Engineer: The target is a stress-response A/B barrel domain-containing protein from Rhodobacterales.

Target sequence: MIRHIAFFSAIDPNDLDEIEAGLWILKDNPHALRFSVARNLAVDEIPGPHPDFVVMADIKDTAALAAYKAHPLYAESIRRVRPLRDIRVAADLMVEDPS

Starting nanobody, numbered sequentially: EVQLVESGGGLVQAGGSLRLFCAASGFTYDDNESAWLRQAPGKRREWVADIEPDGDTFYADSVKDRFTISRDNAKNTVSLQMNSLKPEDTAIYFCARQEVEYIGGLPDVAGARRYWGQGTQVTVSS

In silico complex, binder last:
Amino acid sequence: MIRHIAFFSAIDPNDLDEIEAGLWILKDNPHALRFSVARNLAVDEIPGPHPDFVVMADIKDTAALAAYKAHPLYAESIRRVRPLRDIRVAADLMVEDPS
Amino acid sequence: EVQLVESGGGLVQAGGSLRLFCAASGFTYDDNESAWLRQAPGKRREWVADIEPDGDTFYADSVKDRFTISRDNAKNTVSLQMNSLKPEDTAIYFCARQEVEYIGGLPDVAGARRYWGQGTQVTVSS
């Protein structure tokens, strides 16, 4: 199983709600077995810009990850979010299936 | 110093073509995401196209099949070929490029930055 984790920041804090809504549409992507978006609490003193959001999706395998990115909801999320977000950084982790 | 400089904008009649270029300098890390966005007068900035580190490309519906994003790593440039231009394509076009370091296969999220060019004007007359 693949755990897809993505970090996002906003160019303008006034767009935080719109970015969050644009990320949440991915919840309905059928290749996301679990899906969440969360705001960074920003309680730690780490140097540099802090991401505003973390997205996490559990995806069956690499073929499903490709299908997730090819899905119309992924393109729609991009249309909503990319004009407003600053950074997007992602990692894909191999994890054991829960049983 | 990190810089992005757009070029290739100008005035063109509807149905014409332009090729925009984005020259990057001062970047440390290869295989970064690059994008083109545009802003028409009185409108919010609109995403146009991007190219991911693996070479995958994505386009807004309004430009799909007319515009092509490409990257030349040897010249450190990203370009946007714009065909079948319409008056609705009139805007300032910006390139953007993310820079992020990967340490042990994981991204340094706190160090990630996105850089923007100053923009180049594209005007499509009817």
């Amino acid at each position: 199983m693949i755990r897809h984790i993505a970090f996002f920041s906003a160019i303008d804090p006034n767009d935080l709600d719109e970015i969050e809504a644009g990320l949440w549409i991915l919840k309905d992507n059928p290749h996301a077995l679990r899906f969440s978006v969360a705001r960074n609490l920003a309680v730690d003193e780490i140097p540099g810009p802090h991401p505003d959001f973390v997205v996490m999706a559990d995806i069956k395998d690499t073929a499903a990850l490709a299908a997730y990115k090819a899905h119309p909801l992924y393109a729609e999320s991009i249309r909503r979010v990319r004009p407003l977000r600053d950074i997007r950084v992602a990692a894909d982790l191999m994890v054991e299936d829960p049983s | 110093e990190v810089q992005l400089v757009e070029s290739g904008g100008g005035l063109v009649q509807a149905g014409g073509s332009l090729r925009l270029f984005c020259a990057a300098s001062g970047f440390t890390y290869d295989d970064n995401e690059s994008a083109w966005l545009r802003q028409a007068p009185g409108k919010r900035r609109e995403w146009v196209a991007d190219i991911e580190p693996d070479g995958d490309t994505f386009y807004a519906d309004s430009v799909k099949d007319r515009f092509t994003i490409s990257r030349d790593n040897a010249k450190n440039t990203v370009s946007l070929q714009m065909n079948s231009l319409k008056p609705e394509d009139t805007a300032i076009y910006f390139c953007a490029r993310q820079e992020v370091e990967y340490i042990g296969g994981l991204p340094d999220v706190a160090g990630a930055r996105r850089y923007w060019g100053q923009g180049t004007q594209v005007t499509v007359s009817s």

Analyst: The complexes are modeled, and every binding outcome is a prediction from them rather than a measurement.

Engineer: What does p.Gln98Tyr do in the binder's CDR3?

Analyst: Computed binding goes down sharply. Gln98 hydrogen-bonds to the backbone of target Arg88, in a strand. With tyrosine, the complex cannot be modeled reliably, so its contacts are unknown. The ring may be too bulky to replace the slender amide.

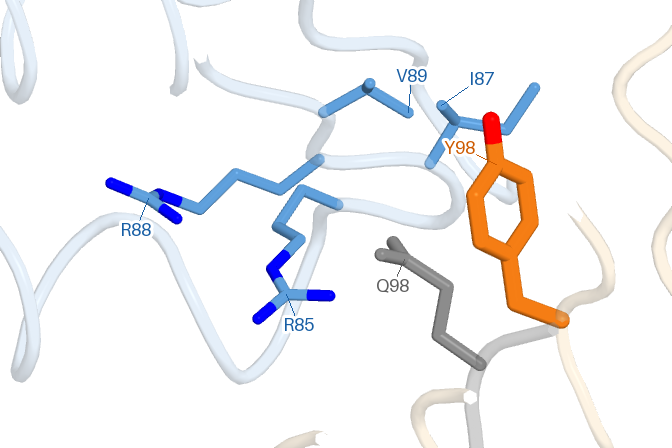
The p.Gln98Tyr site, with the old side chain gray, the new one orange, and target Arg85, Ile87, Arg88 and Val89 blue. Here and below, any dashes link polar atoms that lie close in one sampled model; the discussion ignores those that don't recur across predictions.

Engineer: And p.Asp50Arg, in CDR2?

Analyst: It is predicted to be severely damaging. Asp50 lies against target Arg82 and forms a salt bridge with it. The mutant has no dependable placement, but reversing the charge plausibly turns attraction into repulsion.

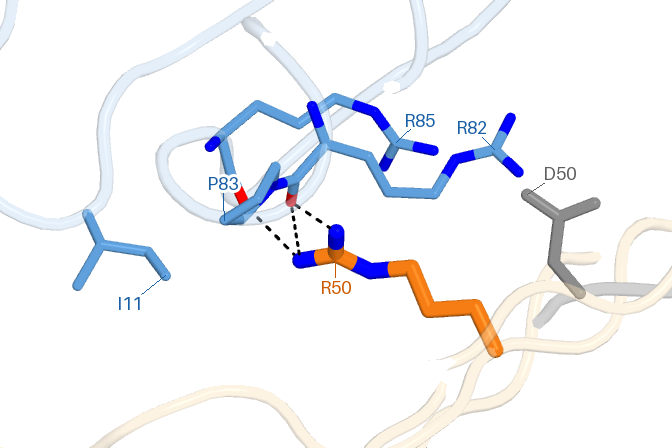
The p.Asp50Arg mutation with target Ile11, Arg82, Pro83 and Arg85.

Engineer: How does p.Gln98Leu fare?

Analyst: It underperforms in silico. Leucine rests against target Ile87, but its side chain cannot hydrogen-bond to the Arg88 backbone. Binder Trp116 also loses contact with target Ile11. Hydrophobic contact apparently fails to replace the polar bond.

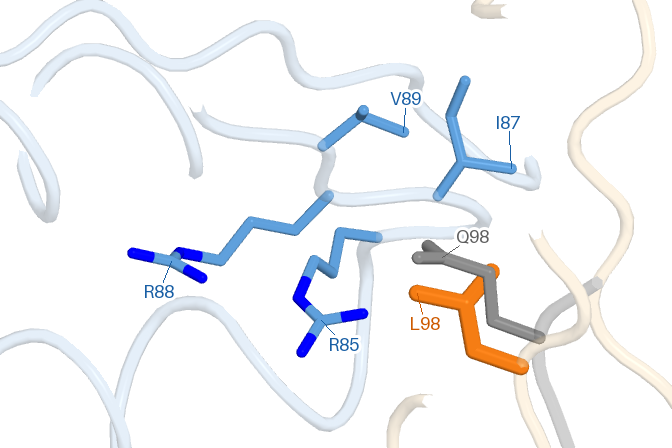
The p.Gln98Leu mutation with target Arg85, Ile87, Arg88 and Val89.

Engineer: What about p.Asp50Trp?

Analyst: Computed binding falls steeply. Tryptophan contacts target Ile78 and Arg82 but gives up the salt bridge, suggesting that charge matters more here than added surface.

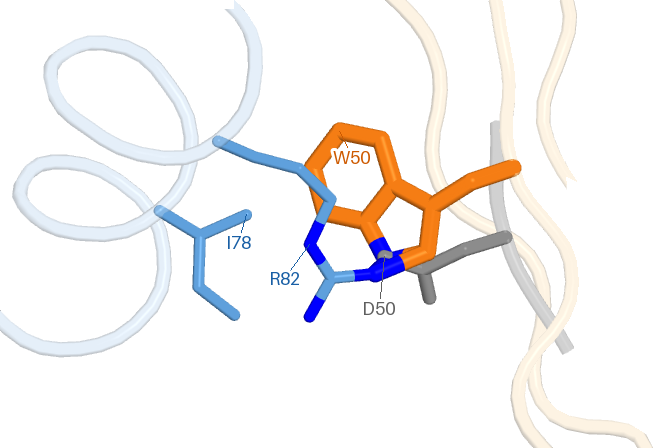
The p.Asp50Trp mutation with target Ile78 and Arg82.

Engineer: And p.Asp50Gly?

Analyst: It is predicted to impair binding. Glycine makes no lasting target contact, binder Glu33 loses its own bridge to target Arg82, and binder Trp116 leaves target Ile11. Removing the acid seems costly in itself, and putting a large residue there costlier still.

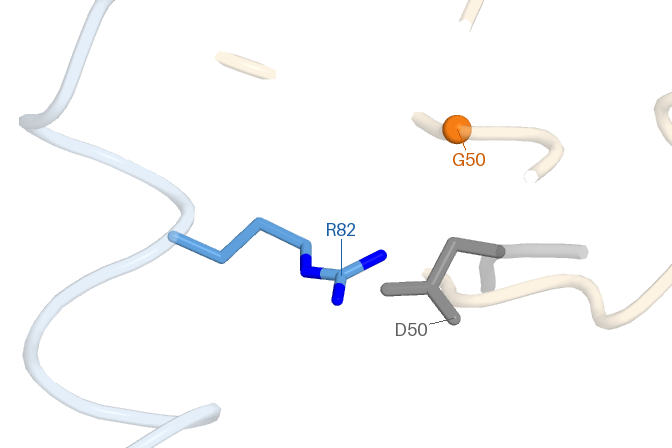
The p.Asp50Gly mutation with target Arg82.

Engineer: What happens with p.Gln98Trp?

Analyst: It underperforms badly in silico, so the starting design remains the incumbent. Where glutamine bonds to the target's Arg88 backbone, tryptophan yields no trustworthy binding arrangement. Both aromatics fare worse than leucine, which hints at limited room.

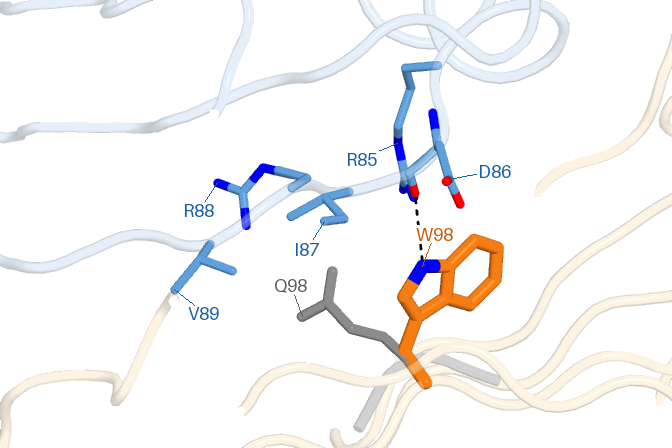
The p.Gln98Trp mutation with target residues Arg85 through Val89.

Engineer: The next step is p.Thr57Leu/p.Val109Ile, in CDR2 and CDR3. What is the result?

Analyst: The pair is predicted to improve binding and becomes the incumbent. Neither residue at 57 holds a target contact, while Ile109 meets target Phe7, Pro51 and Val89, as valine does.

Elsewhere, binder Glu52 gains a salt bridge to target Arg88, and binder Asp54 and Phe58 engage target Lys69. Binder Arg44 and Pro107 lose target Asp15 and Ala91, respectively. Isoleucine may fill the hydrophobic patch better, but neither mutation can be credited alone.

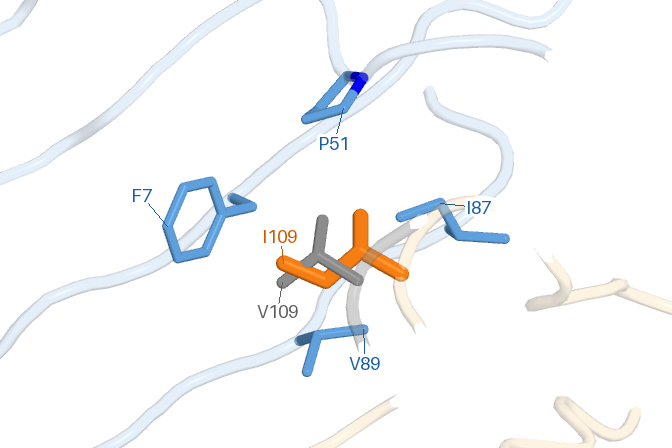
The p.Val109Ile mutation with target Phe7, Pro51, Ile87 and Val89.

Engineer: What about p.Glu52Leu/p.Phe58Tyr, both in CDR2?

Analyst: Computed binding goes down. Glu52 bridges to target Arg82 and Arg88, whereas leucine only grazes Arg82. Tyr58 keeps phenylalanine's contacts with target Tyr74 and Ile78 but loses Lys69, as does binder Asp54. Binder Arg44 regains target Asp15. The net loss of charge pairs is a plausible cause, though the mutations' effects cannot be separated.

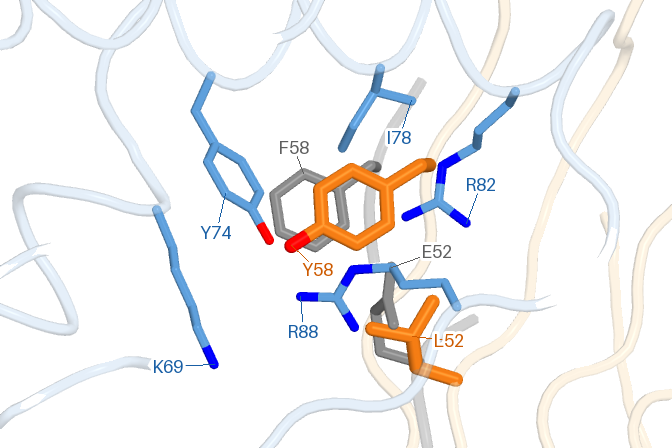
The p.Glu52Leu/p.Phe58Tyr mutations with target Lys69, Tyr74, Ile78, Arg82 and Arg88.

Engineer: How does p.Arg113Ile, in CDR3, compare?

Analyst: It underperforms the incumbent in silico. Arginine brushes target Pro49 and Ile87, and isoleucine brushes only Ile87. The cost may be indirect: binder Leu37 and Phe58 lose target Pro83 and Lys69, respectively, and binder Arg114 loses a hydrogen bond to the target's Arg82 backbone.

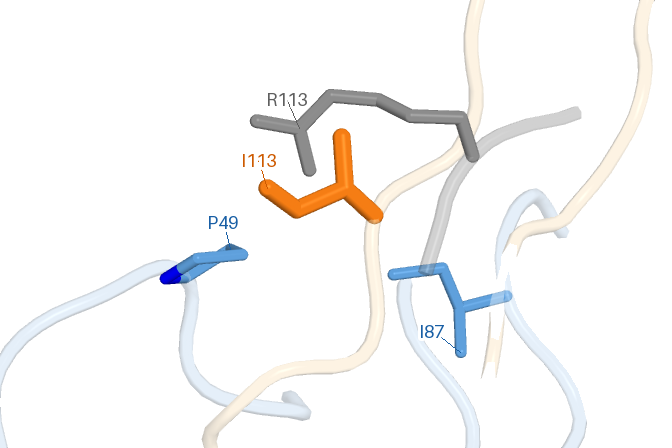
The p.Arg113Ile mutation with target Pro49 and Ile87.

Engineer: And p.Asn32Ser, in CDR1?

Analyst: It is predicted to be tolerated, with binding about level, and is not carried forward. Neither side chain consistently reaches the target. Binder Glu52 trades its bridges to target Arg82 and Arg88 for one to Lys69, so it may have interchangeable partners.

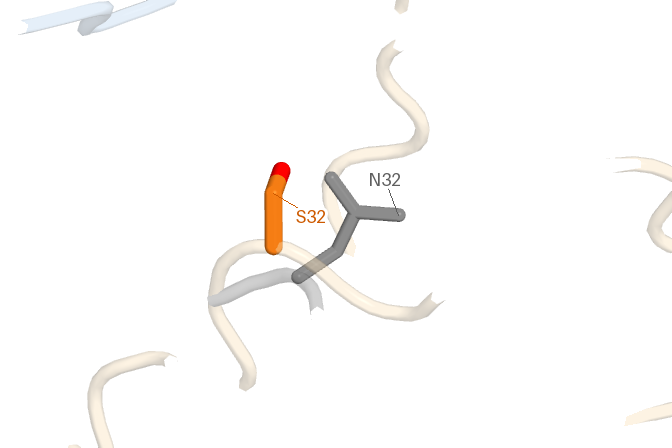
The p.Asn32Ser mutation, with no target residue near enough to draw.

Engineer: What does p.Ile109Phe do?

Analyst: Computed binding goes up, making this the incumbent. Phenylalanine keeps isoleucine's contacts with target Phe7, Pro51 and Val89 and adds Phe8, Ser9, Pro49, His50 and Ile87. The larger side chain seems to cover this mostly nonpolar patch of strands and loop more fully. Binder Arg114 also gains a hydrogen bond to the backbone of target Asp86.

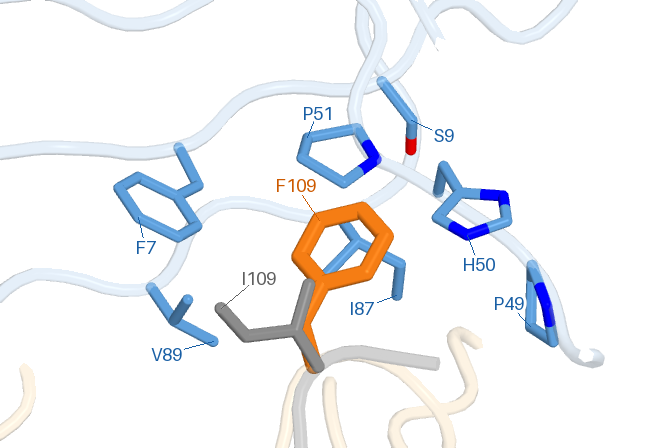
The p.Ile109Phe mutation with target Phe7, Ser9, Pro49, His50, Pro51, Ile87 and Val89.

Engineer: What comes of p.Pro107Ile/p.Arg113Ile, both in CDR3?

Analyst: This step is predicted to be damaging. Before and after, position 107 contacts target Val89 and position 113 skims target Ile87, so the local contacts explain little. Binder Arg114 does lose its bond to the target's Asp86 backbone. An altered loop shape is possible, but neither mutation can be singled out.

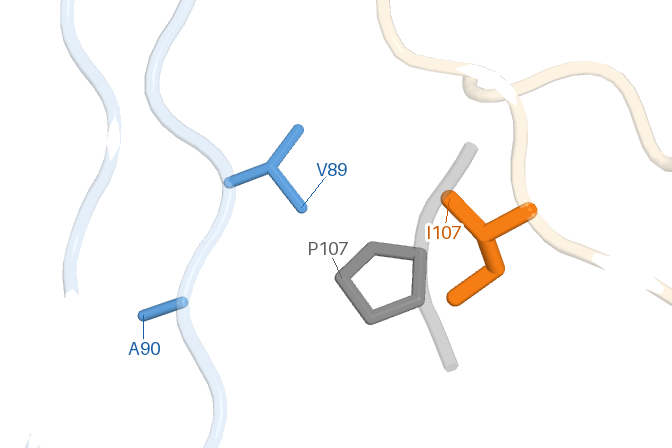
The p.Pro107Ile mutation with target Val89 and Ala90.

Engineer: And p.Arg114His, in the same loop?

Analyst: It outperforms the incumbent in silico and replaces it. Arg114 sits near target Arg82 and Arg85, which share its positive charge. Histidine keeps the packing and backbone bond with target Asp86 and adds hydrogen bonds to Arg82 and Asp86. Being mostly neutral, it probably relieves repulsion too. Binder Glu52 gains a bridge to target Lys69, and binder Gln98 a hydrogen bond to target Arg85.

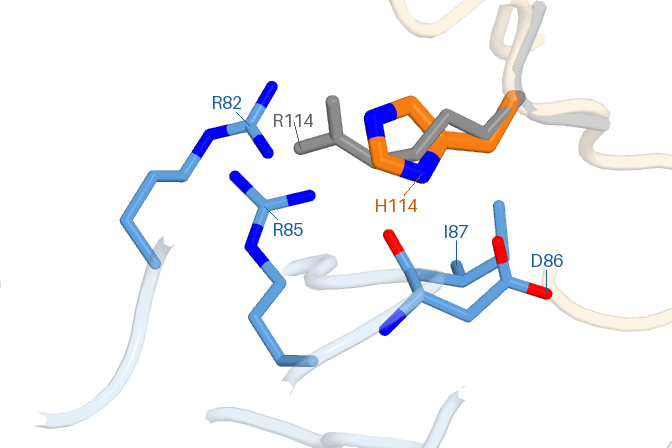
The p.Arg114His mutation with target Arg82, Arg85, Asp86 and Ile87.

Engineer: How about p.Phe58Ile?

Analyst: Computed binding is essentially unchanged, and Phe58 stays. Isoleucine retains target Tyr74 and Ile78 but not Lys69. The bonds just gained by binder Glu52 and Gln98 disappear, while other contacts form with target Tyr74, Arg82 and Pro83. A ring seems dispensable against this helical surface.

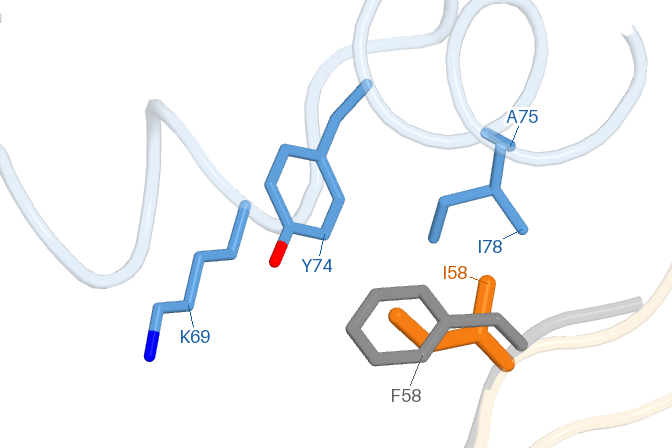
The p.Phe58Ile mutation with target Lys69, Tyr74, Ala75 and Ile78.

Engineer: What is the outcome of p.His114Trp?

Analyst: It is predicted to impair binding. Tryptophan leans on target Arg82 and Asp86 without histidine's hydrogen bonds, and binder Gln98 loses its bond to target Arg85. This site appears to favor a compact polar group as well as the absence of positive charge.

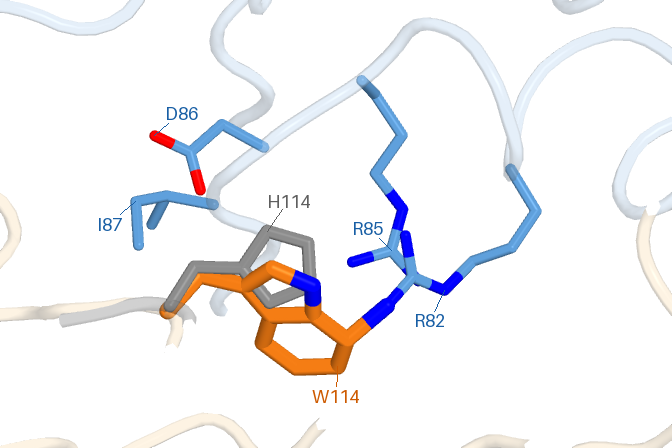
The p.His114Trp mutation with target Arg82, Arg85, Asp86 and Ile87.

Engineer: And p.Phe109Met?

Analyst: It roughly matches the incumbent in silico, so Phe109 is retained. Methionine keeps target Pro51, Ile87 and Val89 but drops Phe7, Ser9, Pro49 and His50. Breadth of contact therefore does not explain the result. Reaching Ile87, as both these residues do, may matter more.

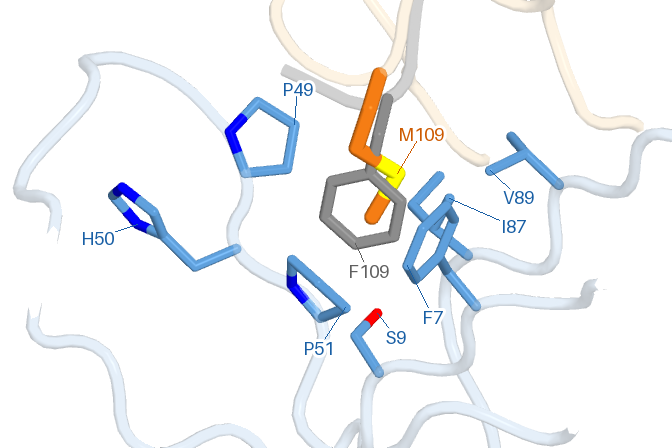
The p.Phe109Met mutation with target Phe7, Ser9, Pro49, His50, Pro51, Ile87 and Val89.

Engineer: Which design comes out best overall?

Analyst: The one carrying p.Thr57Leu/p.Val109Phe/p.Arg114His. Its computed binding is far better than the starting design's, and its interface is modeled with confidence.

Final sequence: EVQLVESGGGLVQAGGSLRLFCAASGFTYDDNESAWLRQAPGKRREWVADIEPDGDLFYADSVKDRFTISRDNAKNTVSLQMNSLKPEDTAIYFCARQEVEYIGGLPDFAGARHYWGQGTQVTVSS

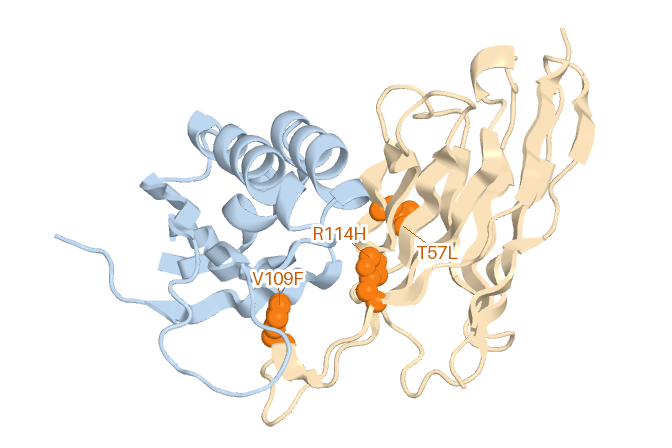
The final complex, with the target pale blue, the binder pale orange and side chains that differ from the start as orange spheres.

Engineer: So what does this target want from a binder?

Analyst: The predictions favor acids facing its basic residues: binder Asp50 against target Arg82, supported by Glu33 against target Arg82 and Arg85, and by Glu52, Asp54 and Asp56 around target Lys69. In CDR3 they favor modestly sized hydrogen-bonding residues, with Gln98 at the target's Arg88 backbone and His114 at its Arg82 and Asp86.

They also favor a large hydrophobic residue at binder position 109, phenylalanine or methionine, over target Pro51, Ile87 and Val89. Either phenylalanine or isoleucine serves at binder position 58. Framework Trp47 covers the target helix around Ile78 and Arg82, though no step tests it.

For predicted binding, avoid removing the acid at 50, placing leucine or especially aromatics at 98, and using arginine or tryptophan at 114. Isoleucine at 113 is also disfavored, even though that position makes little direct contact.